Q: A phenylalanine on one of the target's helices lies beside a site made mostly of strands. What are the target and the starting binder?

A: The target is a putative ribonuclease Z from Clostridium, and the binder is a 68-residue minibinder. Nothing here has been made or assayed, so structures and outcomes alike are predictions.

Q: These are the starting sequences.

Target: MVLGEERRGIYLSVITDTRPIESIKKFIKDSDLFICEGTYGKDEDIEKAIKNKHMTFREAANLAKEAKVKKMLLTHFTPAMLEPAEYLENAKEVFENTIIGEDRMIFNLNFEEDKNFQQK

Binder: LNLSDAKAFRFRFEPTSPPSFVEVPLNSGGSRPPIIGPPNPEDPDRISGVTVELFLVDEDEEDEDEDQ

A model of the two together, with the target as the first chain:
């Protein structure tokens, strides 16, 4: 019962400082919140992302989609990106449930399976 | 799974765990891992689950660690 260990568990994953390699998908699979670097917002910065071993927003979103995470949060923006939200649609076109991380942002994660059983 | 090529962290919280508070740095240049801290006392009604808070790291002194 490995998959049934605690089907109501909460999974949080954080990925930074890497290209979007295949092994990441298994590592983050089914995360309730996937926090991922989005160092470059624009697709045209793909060569910078490859050179510096980082990701674009679209590349991070591809990981989230393929790994079936519930929500992705983008972080670790290049300092040159003054308004990360300007590029958010590059990620949402691939994985709609994407948010831009901001200072002091708070997320409350709940055990969703408890809602289905209505136990008190 | 080879994690040496990336900064990768995965946390699993069980329904029986006490409420958890996780602080995650926003900065791309910071080398701080997520930190699990004490539960938030401002909300005593929160008896389960996980709170994640994002923060900007002041990199004045911390940047020296990245130069290595």
């Amino acid at each position: 019962m490995v998959l049934g260990e605690e089907r109501r568990g909460i999974y949080l994953s954080v990925i930074t400082d890497t290209r979007p390699i295949e092994s990441i998908k298994k590592f983050i699979k089914d995360s309730d919140l996937f926090i991922c670097e989005g160092t470059y917002g624009k697709d045209e910065d793909i060569e910078k992302a490859i050179k510096n071993k980082h990701m674009t927003f679209r590349e991070a979103a591809n990981l989230a989609k393929e790994a079936k995470v519930k929500k992705m949060l983008l972080t670790h923006f290049t300092p040159a990106m003054l308004e990360p939200a300007e590029y958010l649609e590059n990620a949402k076109e691939v994985f709609e449930n994407t948010i831009i991380g901001e200072d002091r942002m708070i997320f409350n994660l709940n055990f969703e399976e408890d809602k289905n059983f209505q136990q008190k | 799974l080879n994690l040496s090529d990336a900064k990768a962290f995965r946390f699993r919280f069980e329904p029986t765990s006490p409420p958890s508070f996780v602080e995650v740095p926003l900065n791309s240049g910071g080398s701080r891992p997520p930190i699990i801290g004490p539960p938030n006392p401002e909300d005593p009604d929160r008896i389960s689950g996980v709170t994640v808070e994002l923060f900007l790291v002041d990199e004045d002194e911390e940047d020296e660690d990245e130069d290595q």

How do they meet?

A: That phenylalanine, target F27, contacts binder L3, A8 and R10. The binder's first strand pairs through its backbone with target I10 to T16, and its fourth with target R104 to L109. Each step makes replacements in the current lead, initially the starting binder.

Q: The first step is F9H/G49S. Binder F9 rests against target V14 and shares backbone hydrogen bonding with it, while G49 grazes target I10, L109 and F111. Does the pair favour binding or disfavour it?

A: Disfavours it, by prediction, and no reliable binding arrangement emerges. Both positions become more polar near hydrophobic surface, but their effects can't be separated.

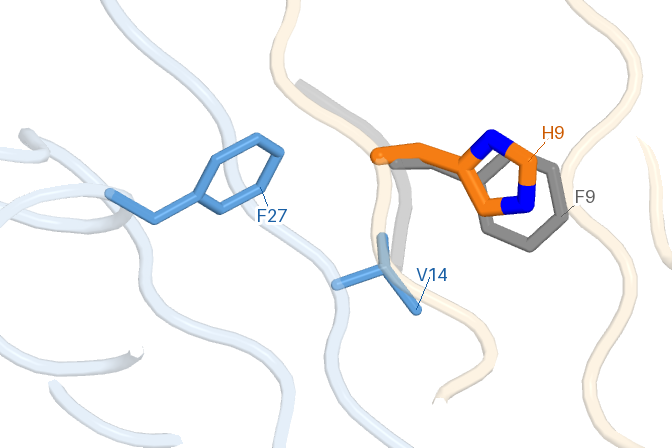
F9H is shown with target V14 and F27, with the old side chain gray, the new one orange and target residues blue. Here and below, any dashes link polar atoms that lie close in one sampled model; the text follows the consensus of the predictions, so the two can differ.

Q: In L1I/V52K, binder L1 brushes target S23, while V52 sits against target L33 and pairs with the backbone of F107. Does the variant retain less affinity than the current lead?

A: Yes, it is predicted to retain less, and its placement is uncertain. A lysine charge in hydrophobic surroundings is the likelier cause, though L1I may contribute.

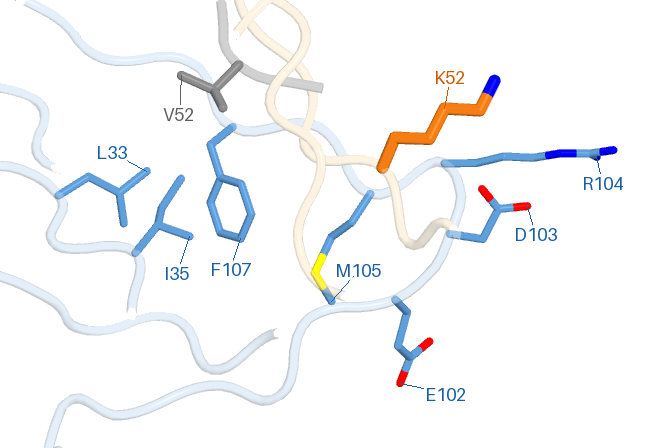
V52K is shown with target residues including L33, I35 and F107.

Q: Binder P33, in the third strand, has no lasting target contact. Any binding benefit from P33I?

A: None. It's a predicted liability, with no dependable fit to the target. The contacts don't explain why.

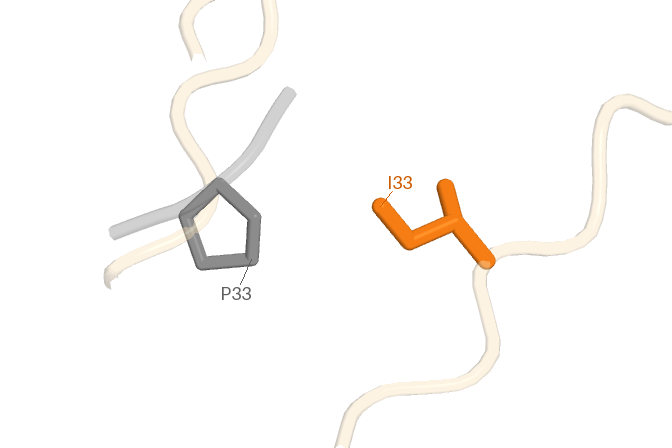
P33I is shown with no target residue near enough to draw.

Q: Does G49R alone, at the loop glycine skimming target I10, L109 and F111, compromise recognition?

A: Yes, modelled recognition is compromised, and the binder finds no clear position. This loop may need glycine's small size or flexibility, which would also fit the result with serine.

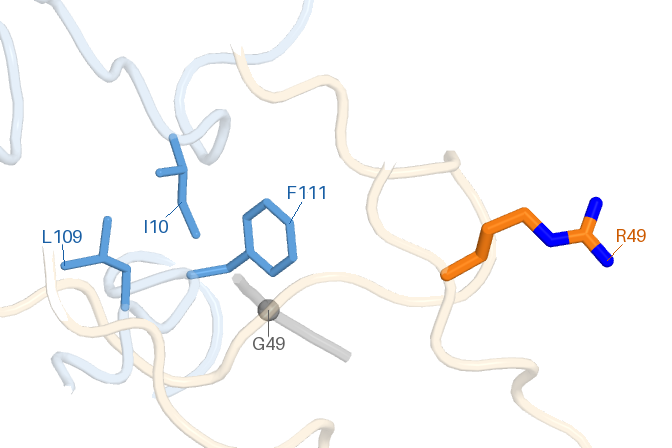
G49R is shown with target I10, L109 and F111.

Q: Binder P15 lies against target R8 and F111. Binder L56 leans on target D103 and hydrogen-bonds to it through its own backbone. How does P15I/L56H look for binding?

A: Poor; predicted binding deteriorates, with no trustworthy arrangement. Losing either proline's rigidity or leucine's packing could loosen the end of a paired strand.

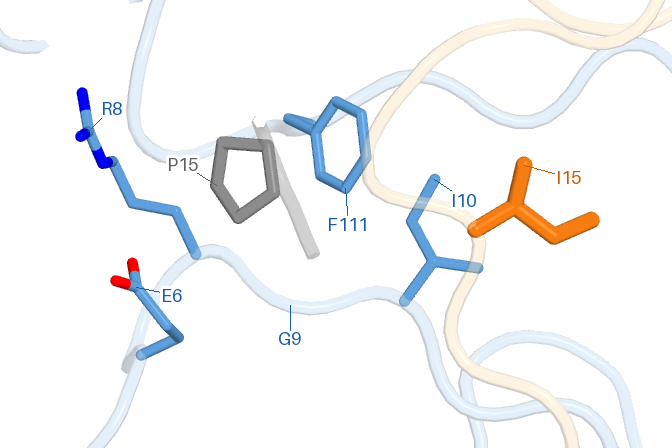
P15I is shown with target residues including R8, I10 and F111.

Q: Binder L26 nestles against target T75, G101, E102 and D103, and bonds to the backbone of H76. Does L26A give better affinity than the current lead has?

A: No, poorer predicted affinity, and the placement is unresolved. Alanine is probably too short to fill leucine's space.

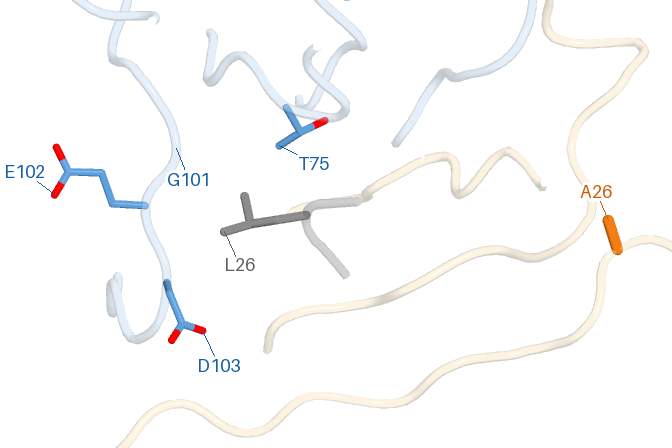
L26A is shown with target T75, G101, E102 and D103.

Q: Binder F11 covers target L12 and pairs with its backbone. Does F11L favour binding or disfavour it?

A: Disfavours it, in a prediction that yields no convincing complex. Leucine is still hydrophobic, so the broad aromatic ring may be what matters.

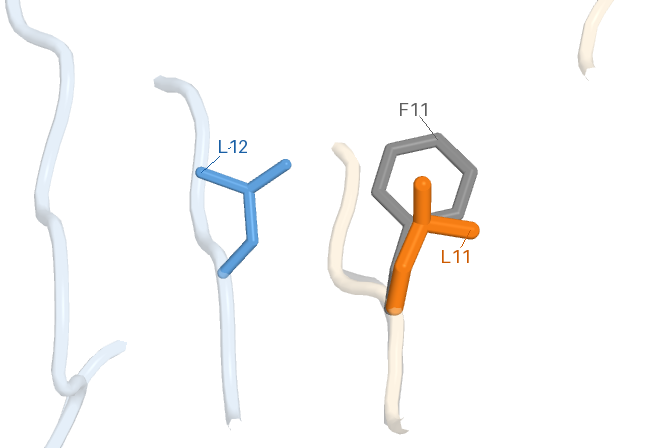
F11L is shown with target L12.

Q: Binder R46, in a loop, presses on target N108 and hydrogen-bonds to N110 and the backbone of L109. Does the R46Q variant retain less affinity than the current lead?

A: No, it is predicted to hold far more, and it becomes the current lead. Q46 makes no lasting contact, but the interface shifts. Binder F13 takes over packing against target L12 from F11 and V22, binder P18 reaches target F111, and the backbone of binder P44 bonds to target R7. Binder L26 loses its bond to the backbone of target H76. Arginine may have held the loop in a position that suited the rest of the interface poorly.

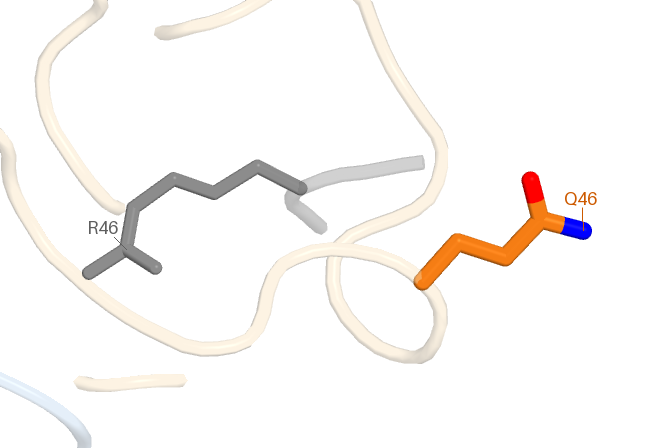
R46Q is shown with no target residue near enough to draw.

Q: Next is F9H/P33V. Binder F9 has been packing and pairing with target V14, and P33 has had no steady partner. Any binding benefit?

A: Yes, a predicted benefit, and the current lead now carries both alongside R46Q. H9 keeps only the backbone pairing, and V33 meets target I35. Binder V24 moves from target I35 to V14, while binder I35 and I47 settle on target L12 and F111, respectively. Binder F13 stops packing against target I10, and P18 leaves target F111.

Valine suits strands and may help this repacking, but neither replacement can be credited alone. Since F9H and the similar P33I appeared in weaker variants earlier, context probably matters.

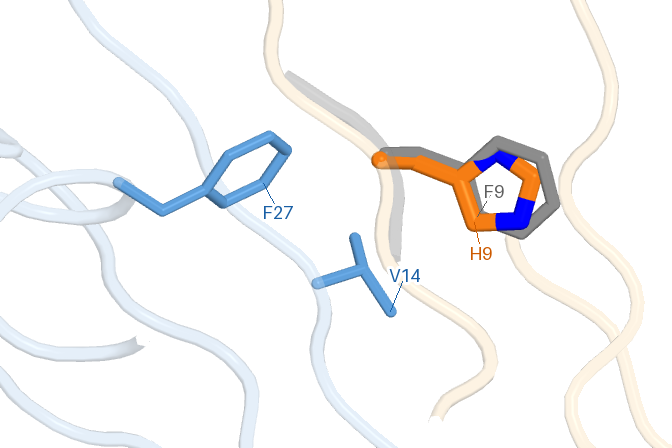
F9H is shown with target V14 and F27.

Q: Binder E64, in the acidic tail, has no persistent target contact. Does E64K compromise recognition?

A: No, predicted recognition is essentially unaffected, so the current lead stays. K64 only brushes target P79, probably too lightly for the reversed charge to matter.

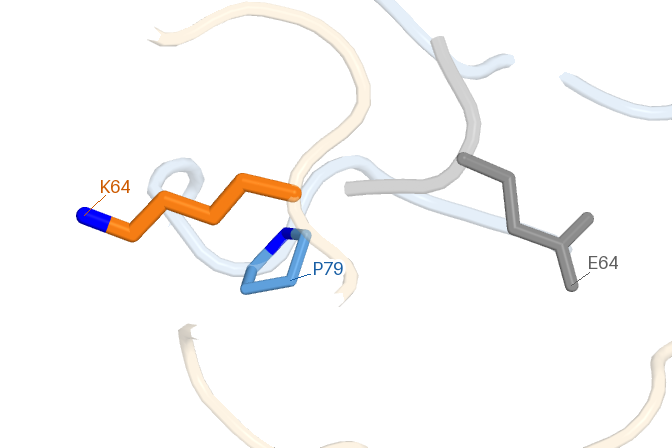
E64K is shown with target P79.

Q: Binder H9 pairs with the backbone of target V14, and Q46 has no regular partner. How does H9L/Q46V look for binding?

A: Very poor; predicted binding deteriorates sharply, and no reliable complex forms. Both become branched hydrophobic residues, and this step can't tell which is responsible.

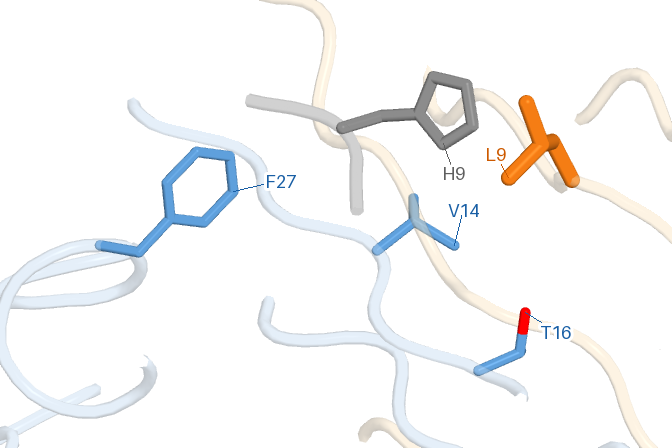
H9L is shown with target V14, T16 and F27.

Q: Binder F11 now contacts target L12 through backbone pairing. Does F11Y give better affinity than the current lead has?

A: No, about equal predicted affinity, and it isn't kept. The pairing survives. Tyrosine preserves the ring that leucine lacked, consistent with an aromatic preference here.

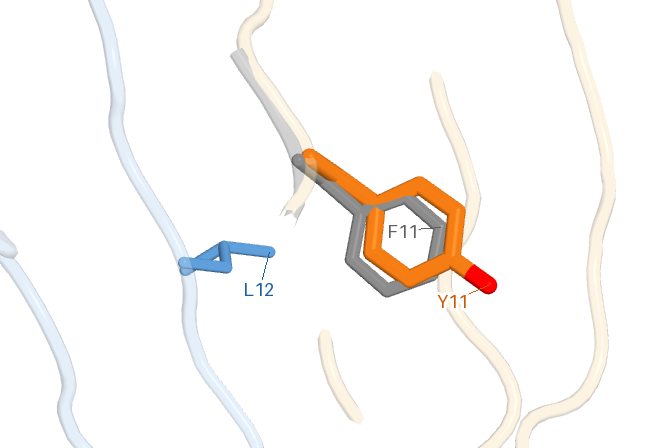
F11Y is shown with target L12.

Q: Binder E42 has no stable target contact, and S48 skims target N110 and F111. Does E42D/S48H favour binding or disfavour it?

A: Neither, the prediction suggests, so the current lead stands. D42 stays unengaged and H48 skims the same residues. Both loop positions seem peripheral.

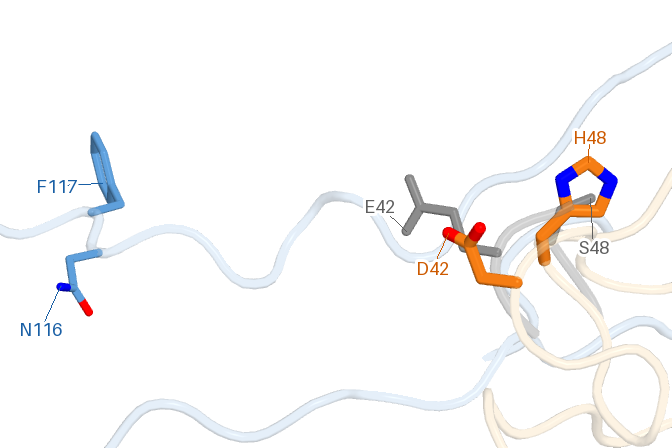
S48H and E42D are shown with target N116 and F117.

Q: Binder E14 lightly touches target R8, G9 and F111, while E53 lies against target I106. Does E14D/E53R retain less affinity than the current lead?

A: Yes, it is predicted to retain far less. D14 grazes only target F111, and R53 only target M105 and I106. Binder R10 gains packing against target Y11 and a bond to the backbone of K29, apparently without compensating. Lost packing at position 53, a shorter acid near target R8 or the more positive charge could each contribute.

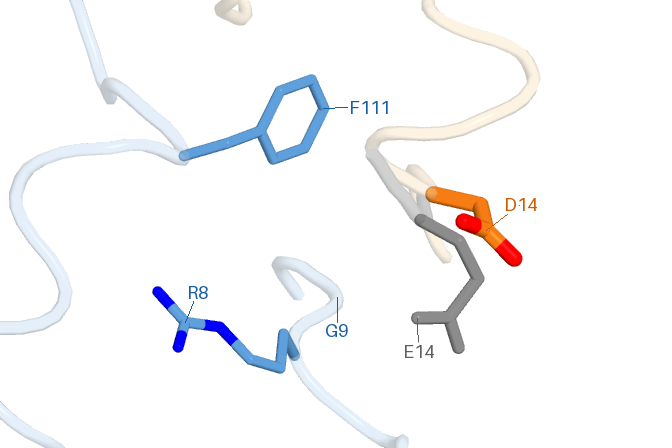
E14D is shown with target R8, G9 and F111.

Q: Binder V24 rests on target V14. Binder L54 tucks against target L73, G101 and M105, and pairs with the backbone of R104 and M105. Any binding benefit from V24F/L54K?

A: None. It's a severe predicted liability, leaving the placement uncertain. Lysine would bring charge into a hydrophobic pocket and phenylalanine could crowd target V14, so either may be responsible.

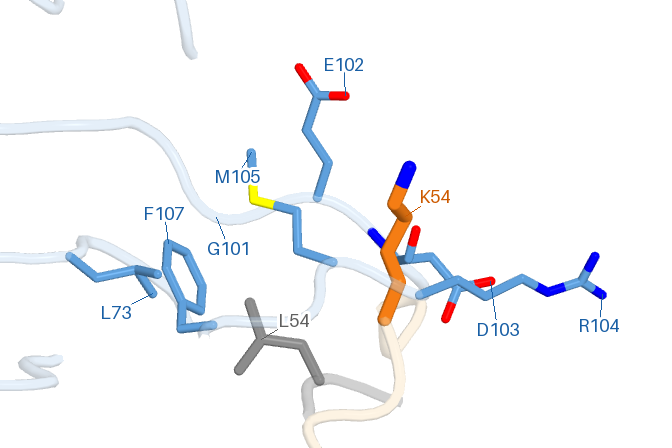
L54K is shown with target residues including L73, G101 and M105.

Q: Does H9L alone, at the binder residue paired with target V14, compromise recognition?

A: Yes, predicted recognition is badly compromised, with no credible arrangement. H9L therefore does large harm even without Q46V. Backbone bonding alone doesn't explain this; perhaps the flat ring of histidine or phenylalanine fits where branched leucine doesn't.

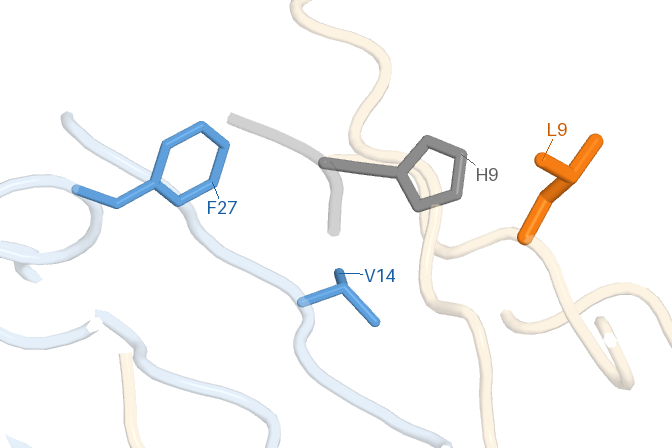
H9L is shown with target V14 and F27.

Q: Binder K7 pairs with the backbone of target T16, and both packs against and forms a salt bridge with target D17. How does K7G look for binding?

A: Unremarkable, with predicted binding about unchanged, and it isn't adopted. The contacts with target D17 vanish while the backbone pairing remains. The salt bridge probably adds little, as is common for pairs exposed to water.

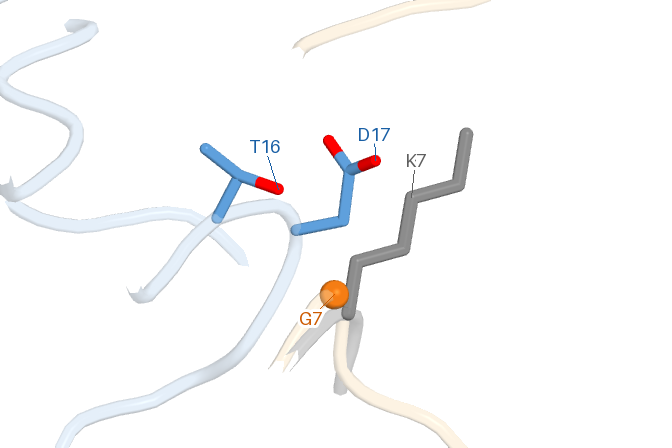
K7G is shown with target T16 and D17.

Q: Does K7I, replacing that same partner of target T16 and D17, give better affinity than the current lead has?

A: No, about equal predicted affinity, so the current lead stays. Again only the backbone pairing remains at position 7, while binder L3 gains packing against target I21, and binder R10 against target S13. The backbone seems to do the work here.

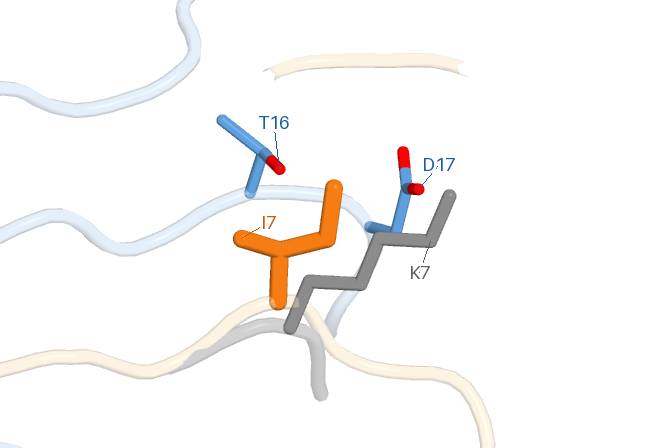
K7I is shown with target T16 and D17.

Q: Which design comes out best?

A: The one carrying F9H/P33V/R46Q. It is predicted to bind far better than the starting binder, with a confidently modelled interface.

Its sequence is: LNLSDAKAHRFRFEPTSPPSFVEVPLNSGGSRVPIIGPPNPEDPDQISGVTVELFLVDEDEEDEDEDQ

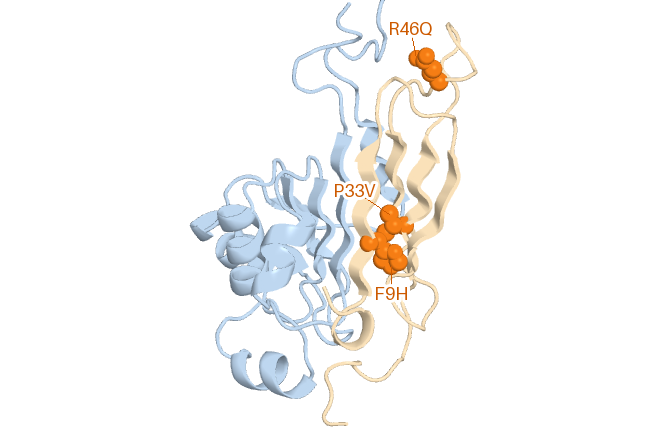
The final complex is shown with the target pale blue, the binder pale orange and side chains that differ from the start as orange spheres.

Q: What does this target want from a binder?

A: The predictions favour backbone pairing on two fronts: binder positions 7, 9, 11 and 13 along target I10 to T16, and 50, 52 and 54 along target R104 to L109. Around these they favour hydrophobic side chains, with binder V24 on target V14, V33 on target I35, binder I35 and V52 on target L12, and L54 against target L73 and M105. Binder A8 and R10 cover target F27, and P15 and I47 cover target F111.

They also favour a flat ring at binder positions 9 and 11, glutamine over arginine at 46 and, judging from the starting binder, leucine at 26 and glycine at 49. Positions 7, 42, 48 and 64 tolerate the changes tried. The predictions argue against leucine at 9 or 11 and, less certainly because these came in pairs, against lysine at 52 or 54, extra bulk at 24, and the E14D/E53R and P15I/L56H combinations.